Scientist: An arginine stands out on this site, beside a hydrophobic stretch of helix. The target is a CARD domain-containing protein from Percomorphaceae, and the binder is a 92-residue minibinder.

Target: MLFTVRTEFIDSVSECVLNKLLDKLLEQHVINDQEMESVRSQQSRADKARDVIDTVRRKGNEASSLLISALCEEDRCLSKELNLTLYLRVCRNTFRVQY

Starting binder: SEEEERFLAVLLGISQIANRNKSNPILKKFHDFLDRKSLTANASEMKDAMFKYIKKHPEVIEALKKNIATPSHRKAYEEMKKMYKKWLKENN

Backbone model:
């Protein structure tokens, strides 16, 4: 699910947005405290972004959908550039019984 | 399903090409069609709708090809073409 947006996420997400995403992912139990600490230990914004998206990819489609939904809320410019709203609509229409 | 997820990855890439190139009237119309259809369509319905549109408007394929900007767009375009050829055989 997240492979097609991986490069653009790593290249484009700001540290400010990344911190907001981390807070949402922790609150929603997508990541745990150890995974949060791992991201914070990375030295660069790009390495933090890489750690986040790869951790979420490992956890499957539901976790990935939550990350994309959070990104649409926190970075509307990037979500418009990547056309994530169209993608999420079709994903919801396809997988809505997963919840 | 794996088939649905493969199409969704293609859809994301193809829709990005169209969304970035709305100054091209062919791609603007294609973008607007995909955007409207996405309001209610699931992956299977979206696949059928997209390929029916392309069959009726074959100029879309060349317009997409000319406006590939990234390796992920290239990958999505090539996979879309493979799926379209298969779809044509199954629906003709």
């Amino acid at each position: 699910m997240l492979f097609t947006v991986r490069t653009e996420f790593i290249d484009s997400v700001s540290e400010c947005v990344l911190n907001k995403l981390l807070d949402k992912l922790l609150e929603q139990h997508v990541i745990n405290d150890q995974e949060m600490e791992s991201v914070r230990s990375q030295q660069s914004r790009a390495d933090k972004a890489r750690d986040v998206i790869d951790t979420v990819r490992r956890k499957g489609n539901e976790a990935s959908s939550l990350l994309i939904s959070a990104l649409c809320e926190e970075d509307r410019c990037l979500s418009k550039e990547l056309n994530l709203t169209l993608y999420l609509r079709v994903c919801r229409n396809t997988f809505r019984v997963q919840y | 399903s794996e088939e649905e997820e493969r199409f969704l990855a293609v859809l994301l890439g193809i829709s990005q090409i169209a969304n970035r190139n709305k100054s091209n009237p062919i791609l603007k119309k294609f973008h607007d069609f995909l955007d409207r259809k996405s309001l209610t369509a699931n992956a299977s319905e979206m696949k059928d709708a997209m390929f029916k549109y392309i069959k009726k408007h074959p100029e879309v394929i060349e317009a997409l090809k000319k406006n590939i900007a990234t390796p992920s767009h290239r990958k999505a375009y090539e996979e879309m073409k493979k799926m379209y050829k298969k779809w044509l055989k199954e629906n003709n």

Colleague: The structures and all shifts in binding are computed predictions, not measurements. Each variant is compared with the baseline, the best design so far.

Scientist: What does K28G do, in binder helix 2?

Colleague: Predicted affinity is about the same, so the baseline stays. Neither lysine nor glycine makes steady contact with the target here.

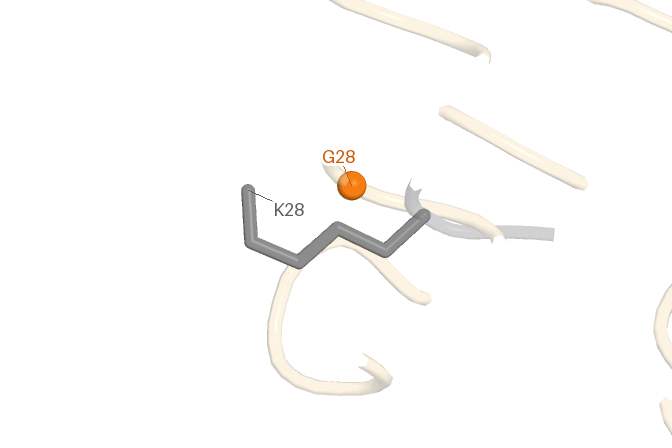
K28G, with no target residue near enough to draw; close-ups show old side chains gray, new ones orange and target residues blue. In every panel, a dashed line is a polar contact in that particular model; some don't hold up in repeat predictions, and the text doesn't count them.

Scientist: And L12N, in helix 1?

Colleague: Predicted binding holds level, and the change isn't kept. Leucine rests against target Thr4 and Tyr87. Asparagine still meets Tyr87 and hydrogen-bonds to Thr4 and the target's Leu82 backbone, so polar bonds may make up for lost packing.

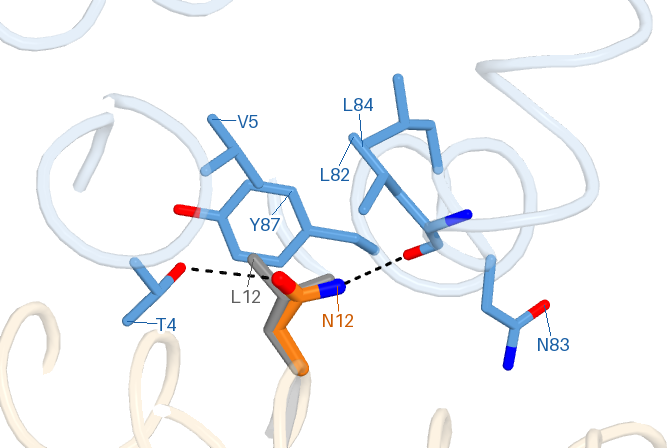
L12N among target Thr4, Leu82 and Tyr87.

Scientist: What about D35E in helix 2 with S72A in helix 5?

Colleague: That variant is predicted to bind more tightly and becomes the baseline. Binder Glu35 keeps aspartate's salt bridge to target Arg89, and its longer chain reaches target Leu86. Where serine only grazes target Thr4, the less polar alanine settles against both Thr4 and Phe3. Binder Lys75 also meets Phe3. Either change could be responsible.

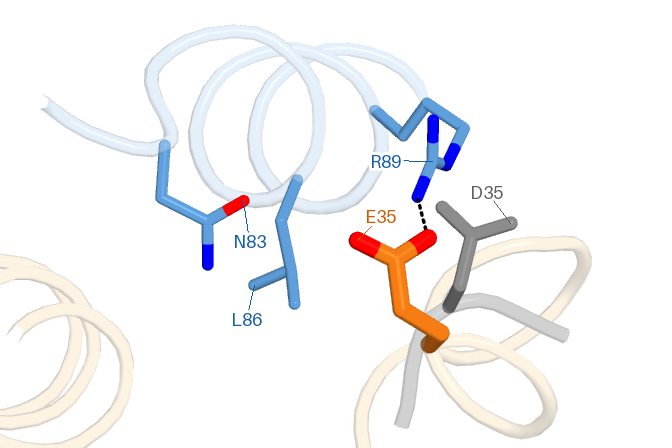
D35E beside target Asn83, Leu86 and Arg89.

Scientist: How do L11Y and N19H fare, both in helix 1?

Colleague: The modelled interface deteriorates sharply, so both are dropped. Binder Leu11 touches target Leu86 and Val90, while tyrosine holds only Val90. Histidine preserves asparagine's contacts with the target's Lys80 backbone and Asn83. Binder Glu35 also loses its salt bridge. The tyrosine ring may be too bulky, but its effect isn't isolated.

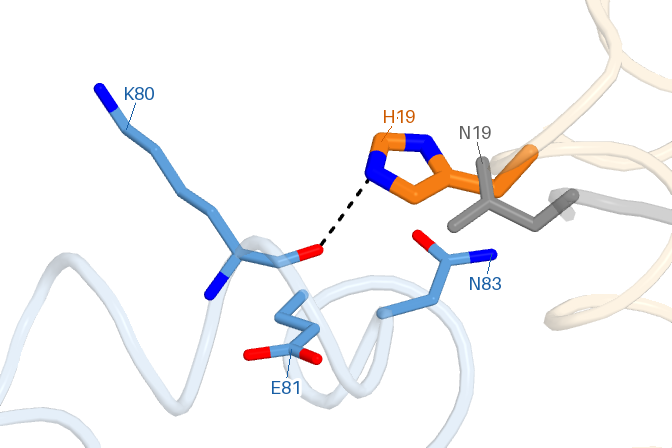
N19H near target Lys80, Glu81 and Asn83.

Scientist: What happens with A9P, in the same helix?

Colleague: Predicted affinity increases, and proline is carried forward. Alanine scarcely reaches target Met1, whereas proline lies against Met1 and Phe3. Binder Leu12 also gains target Leu84, though binder Glu35 leaves target Leu86. Proline often strains a helix, but here the added nonpolar contact seems to outweigh that cost.

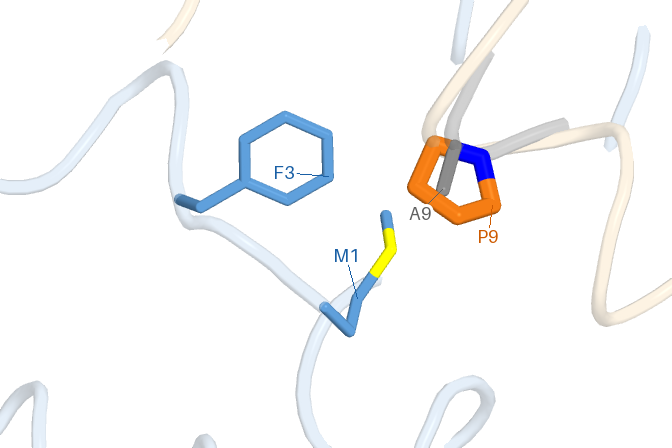
A9P with target Met1 and Phe3.

Scientist: And S38M in helix 2 with A43S in helix 3?

Colleague: Predicted affinity is much lower, and the baseline stands. Binder Ser38 touches target Leu86 and hydrogen-bonds to Arg89 and, through its own backbone, Asn93. Methionine contacts target Leu86 and Val90 but makes neither bond, which may be the cost. Binder position 43 keeps its backbone bond and packing with target Thr94.

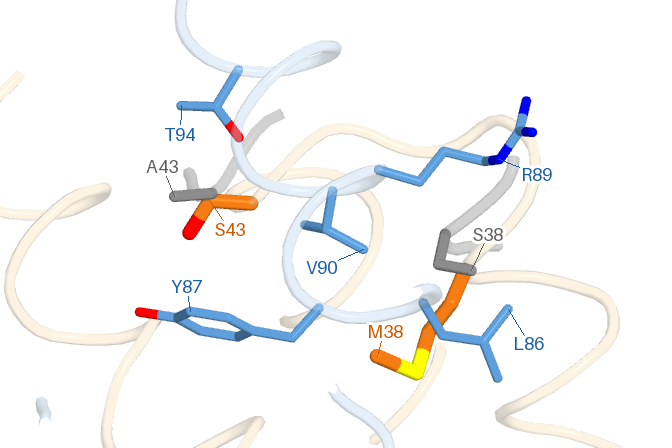
S38M and A43S with target Leu86, Arg89, Val90 and Thr94.

Scientist: Back in helix 1, what about P9V with L11M?

Colleague: Predicted affinity hardly moves, so neither is adopted. Valine covers target Met1 and Phe3 as proline does. Methionine retains leucine's contacts with target Leu86 and Val90 and adds Tyr87. Both positions appear to tolerate another moderately sized nonpolar residue.

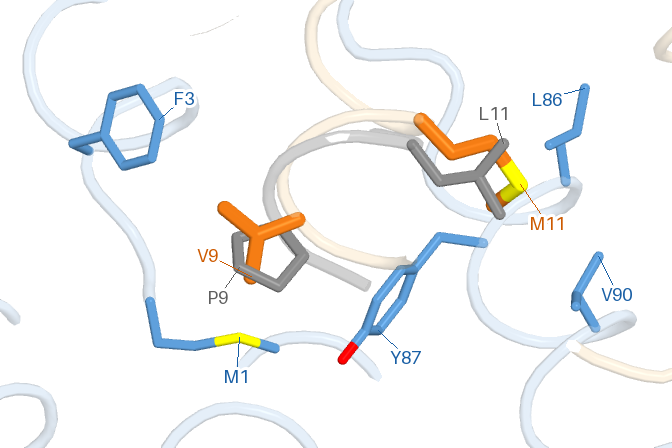
P9V and L11M with target Met1, Phe3, Leu86, Tyr87 and Val90.

Scientist: What comes of Q16R in helix 1 with A72L in helix 5?

Colleague: The pair is predicted to impair binding severely and is set aside. Arginine keeps glutamine's packing and hydrogen bond with target Leu82, and adds a salt bridge to target Glu8. Leucine also meets that glutamate but gives up alanine's hold on target Phe3 and Thr4, while binder Pro9 loses target Met1 and Phe3. The larger residues may push the binder off that patch.

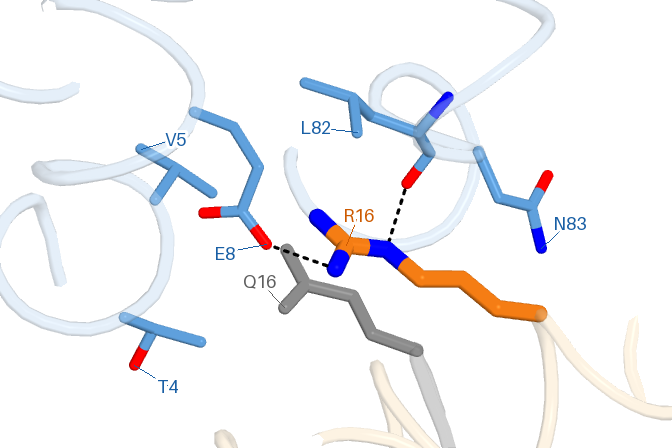
Q16R near target Thr4, Glu8 and Leu82.

Scientist: And L8W with G13T, both in helix 1?

Colleague: This variant is predicted to bind far more weakly, so it isn't kept. Binder Leu8 sits among target Tyr87, Val90, Cys91 and Phe95, and tryptophan touches all of these plus Thr94. Glycine brushes target Thr4, while threonine has no steady partner. Binder Pro9 again loses Met1 and Phe3, suggesting that bulk in one place costs contact in another.

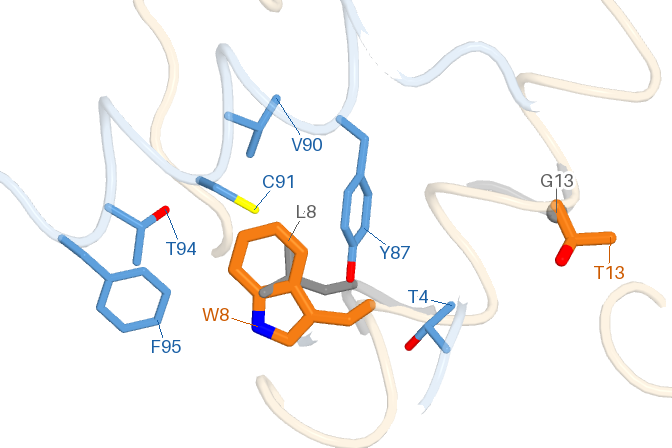
L8W and G13T, the old binder overlaid on the new pose, with target Thr4, Tyr87, Val90 and Phe95.

Scientist: How about P9G with N42D, which lies in a binder loop?

Colleague: Predicted affinity decreases steeply, and both are discarded. Glycine loses proline's packing with target Met1 and Phe3, merely skimming Thr4, and binder Ala72 loses Phe3 too. Aspartate touches target Asn93 and Thr94 as asparagine does. The contacts point toward glycine, though the new charge could also matter.

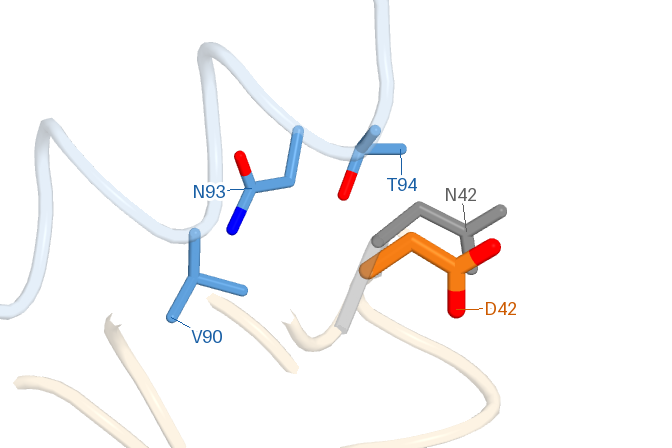
N42D beside target Val90, Asn93 and Thr94.

Scientist: What does Q16M do alone?

Colleague: The modelled interface deteriorates greatly, so glutamine stays. Methionine touches target Val5 and Leu82, but cannot donate glutamine's hydrogen bond to the Leu82 backbone. Binder Pro9 and Ala76 also lose target Phe3. Since the arginine variant keeps that bond and still suffers, the surrounding fit probably matters too.

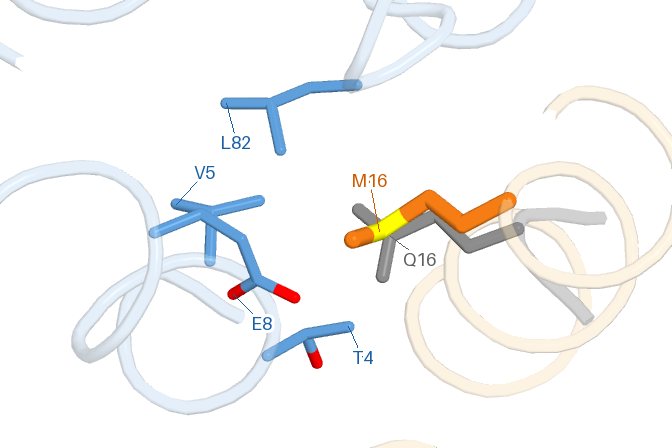
Q16M among target Thr4, Val5, Glu8 and Leu82.

Scientist: And E5K with N19H, along helix 1?

Colleague: Predicted affinity is far lower, leaving the baseline in place. Binder Glu5 lightly touches target Asn61 and Phe95, and lysine makes no steady contact. Histidine keeps asparagine's contacts and adds packing with target Lys80 and Glu81, yet binder Pro9 and Ala76 lose Phe3. Both His19 variants fare badly, but each carries another change.

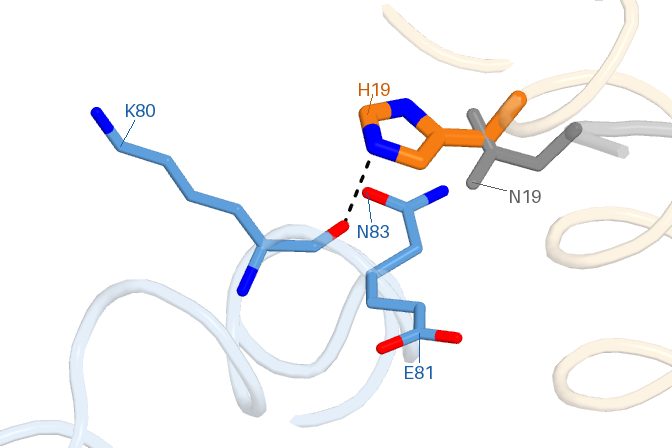
N19H with target Lys80, Glu81 and Asn83.

Scientist: What about R36E and L39K, in helix 2?

Colleague: Together they are predicted to improve binding, and both join the baseline. Binder position 36 has no steady target contact before or after. Leucine leans on target Arg89, whereas lysine only grazes Arg89 and Asn93. Binder Leu8 gains target Asn61, and binder Asn19 loses its bond to target Lys80. These contacts don't readily explain the gain.

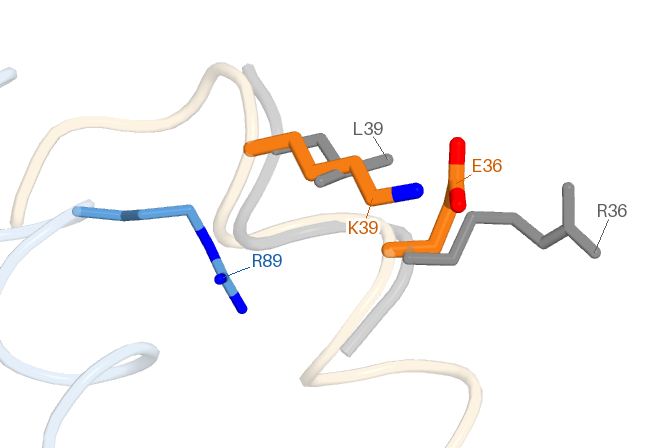
R36E and L39K with target Arg89.

Scientist: How does N67Y fare, in helix 4?

Colleague: It is predicted to bind much more weakly and is dropped. Neither residue steadily touches the target, so the effect is presumably indirect. Binder Glu5 loses its backbone bond to target Asn61, binder Leu8 leaves Asn61, and binder Pro9 leaves target Phe3.

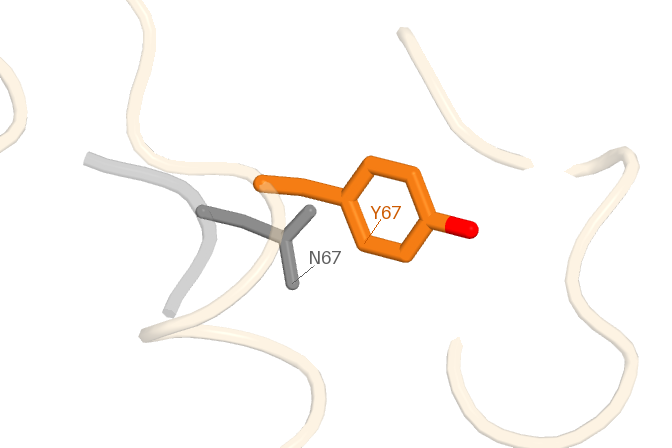
N67Y, with no target residue close enough to draw.

Scientist: And P9A with K39L, restoring two starting residues?

Colleague: Predicted affinity decreases greatly, so proline and lysine remain. Alanine loses proline's contact with target Phe3 and only brushes Thr4, while leucine regains its packing with target Arg89. Binder Glu5 and Leu8 also lose contacts around target Asn61. That fits proline's earlier benefit, although both reversions may contribute.

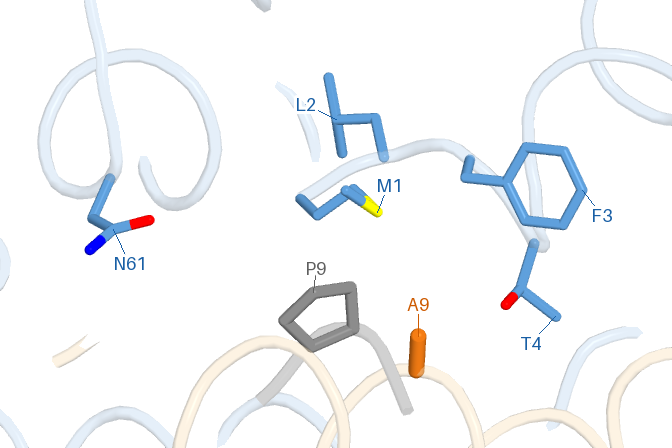
P9A near target Met1, Phe3, Thr4 and Asn61.

Scientist: What of L8M in helix 1 with A41E in the loop?

Colleague: Predicted affinity is lower, and neither is kept. Methionine retains target Val90 and Cys91 and gains Tyr87, but loses leucine's contacts with Asn61 and Phe95. Glutamate keeps alanine's backbone bond to target Asn93. Branched leucine may fit better, though the pair leaves that uncertain.

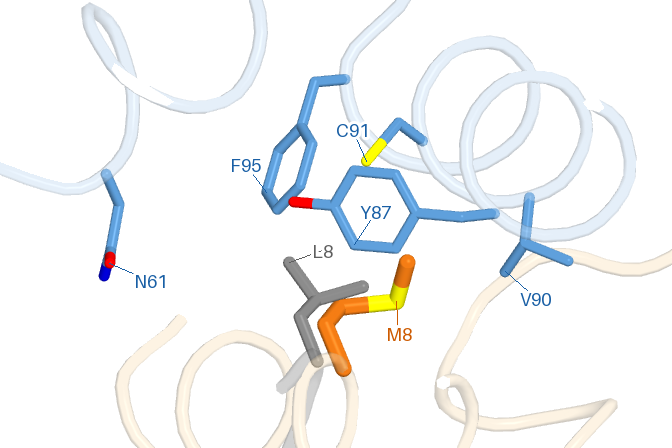
L8M among target Asn61, Tyr87, Val90, Cys91 and Phe95.

Scientist: Which design is best overall?

Colleague: The one carrying A9P, D35E, R36E, L39K and S72A. It is predicted to bind far more tightly than the start, with a confidently modelled interface.

Final binder: SEEEERFLPVLLGISQIANRNKSNPILKKFHDFLEEKSKTANASEMKDAMFKYIKKHPEVIEALKKNIATPAHRKAYEEMKKMYKKWLKENN

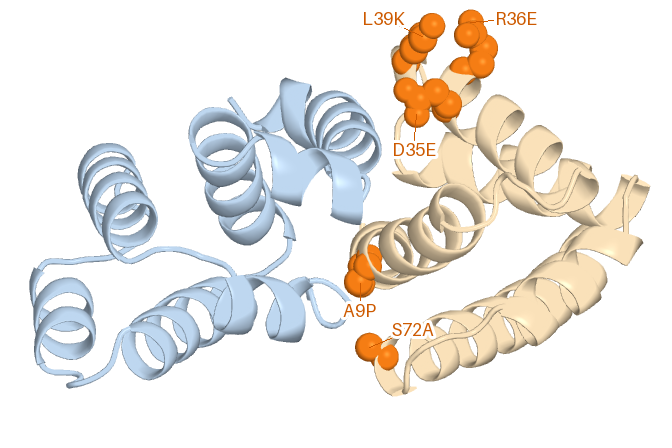
The final complex, with the target pale blue, the binder pale orange and side chains that differ from the start as orange spheres.

Scientist: So what does this target want from a binder?

Colleague: The predictions favor moderately sized hydrophobic residues at binder positions 8 and 11, covering target Leu86, Val90, Cys91 and Phe95. Around target Phe3 they favor compact nonpolar ones: proline or perhaps valine at binder position 9, and alanine at 72.

Polar contacts complete the interface. Binder Gln16 bonds to target Thr4 and the Leu82 backbone, binder Glu35 and Ser38 engage target Arg89, and the binder backbone at 41 and 43 holds target Asn93 and Thr94.

The predictions disfavor methionine at binder position 16 and tyrosine at 67. Paired changes also caution against large rings at 8 and 11, histidine at 19, bulk at 38 and 72, and shrinking position 9. Above all, they warn against gaining a local contact at the expense of target Phe3.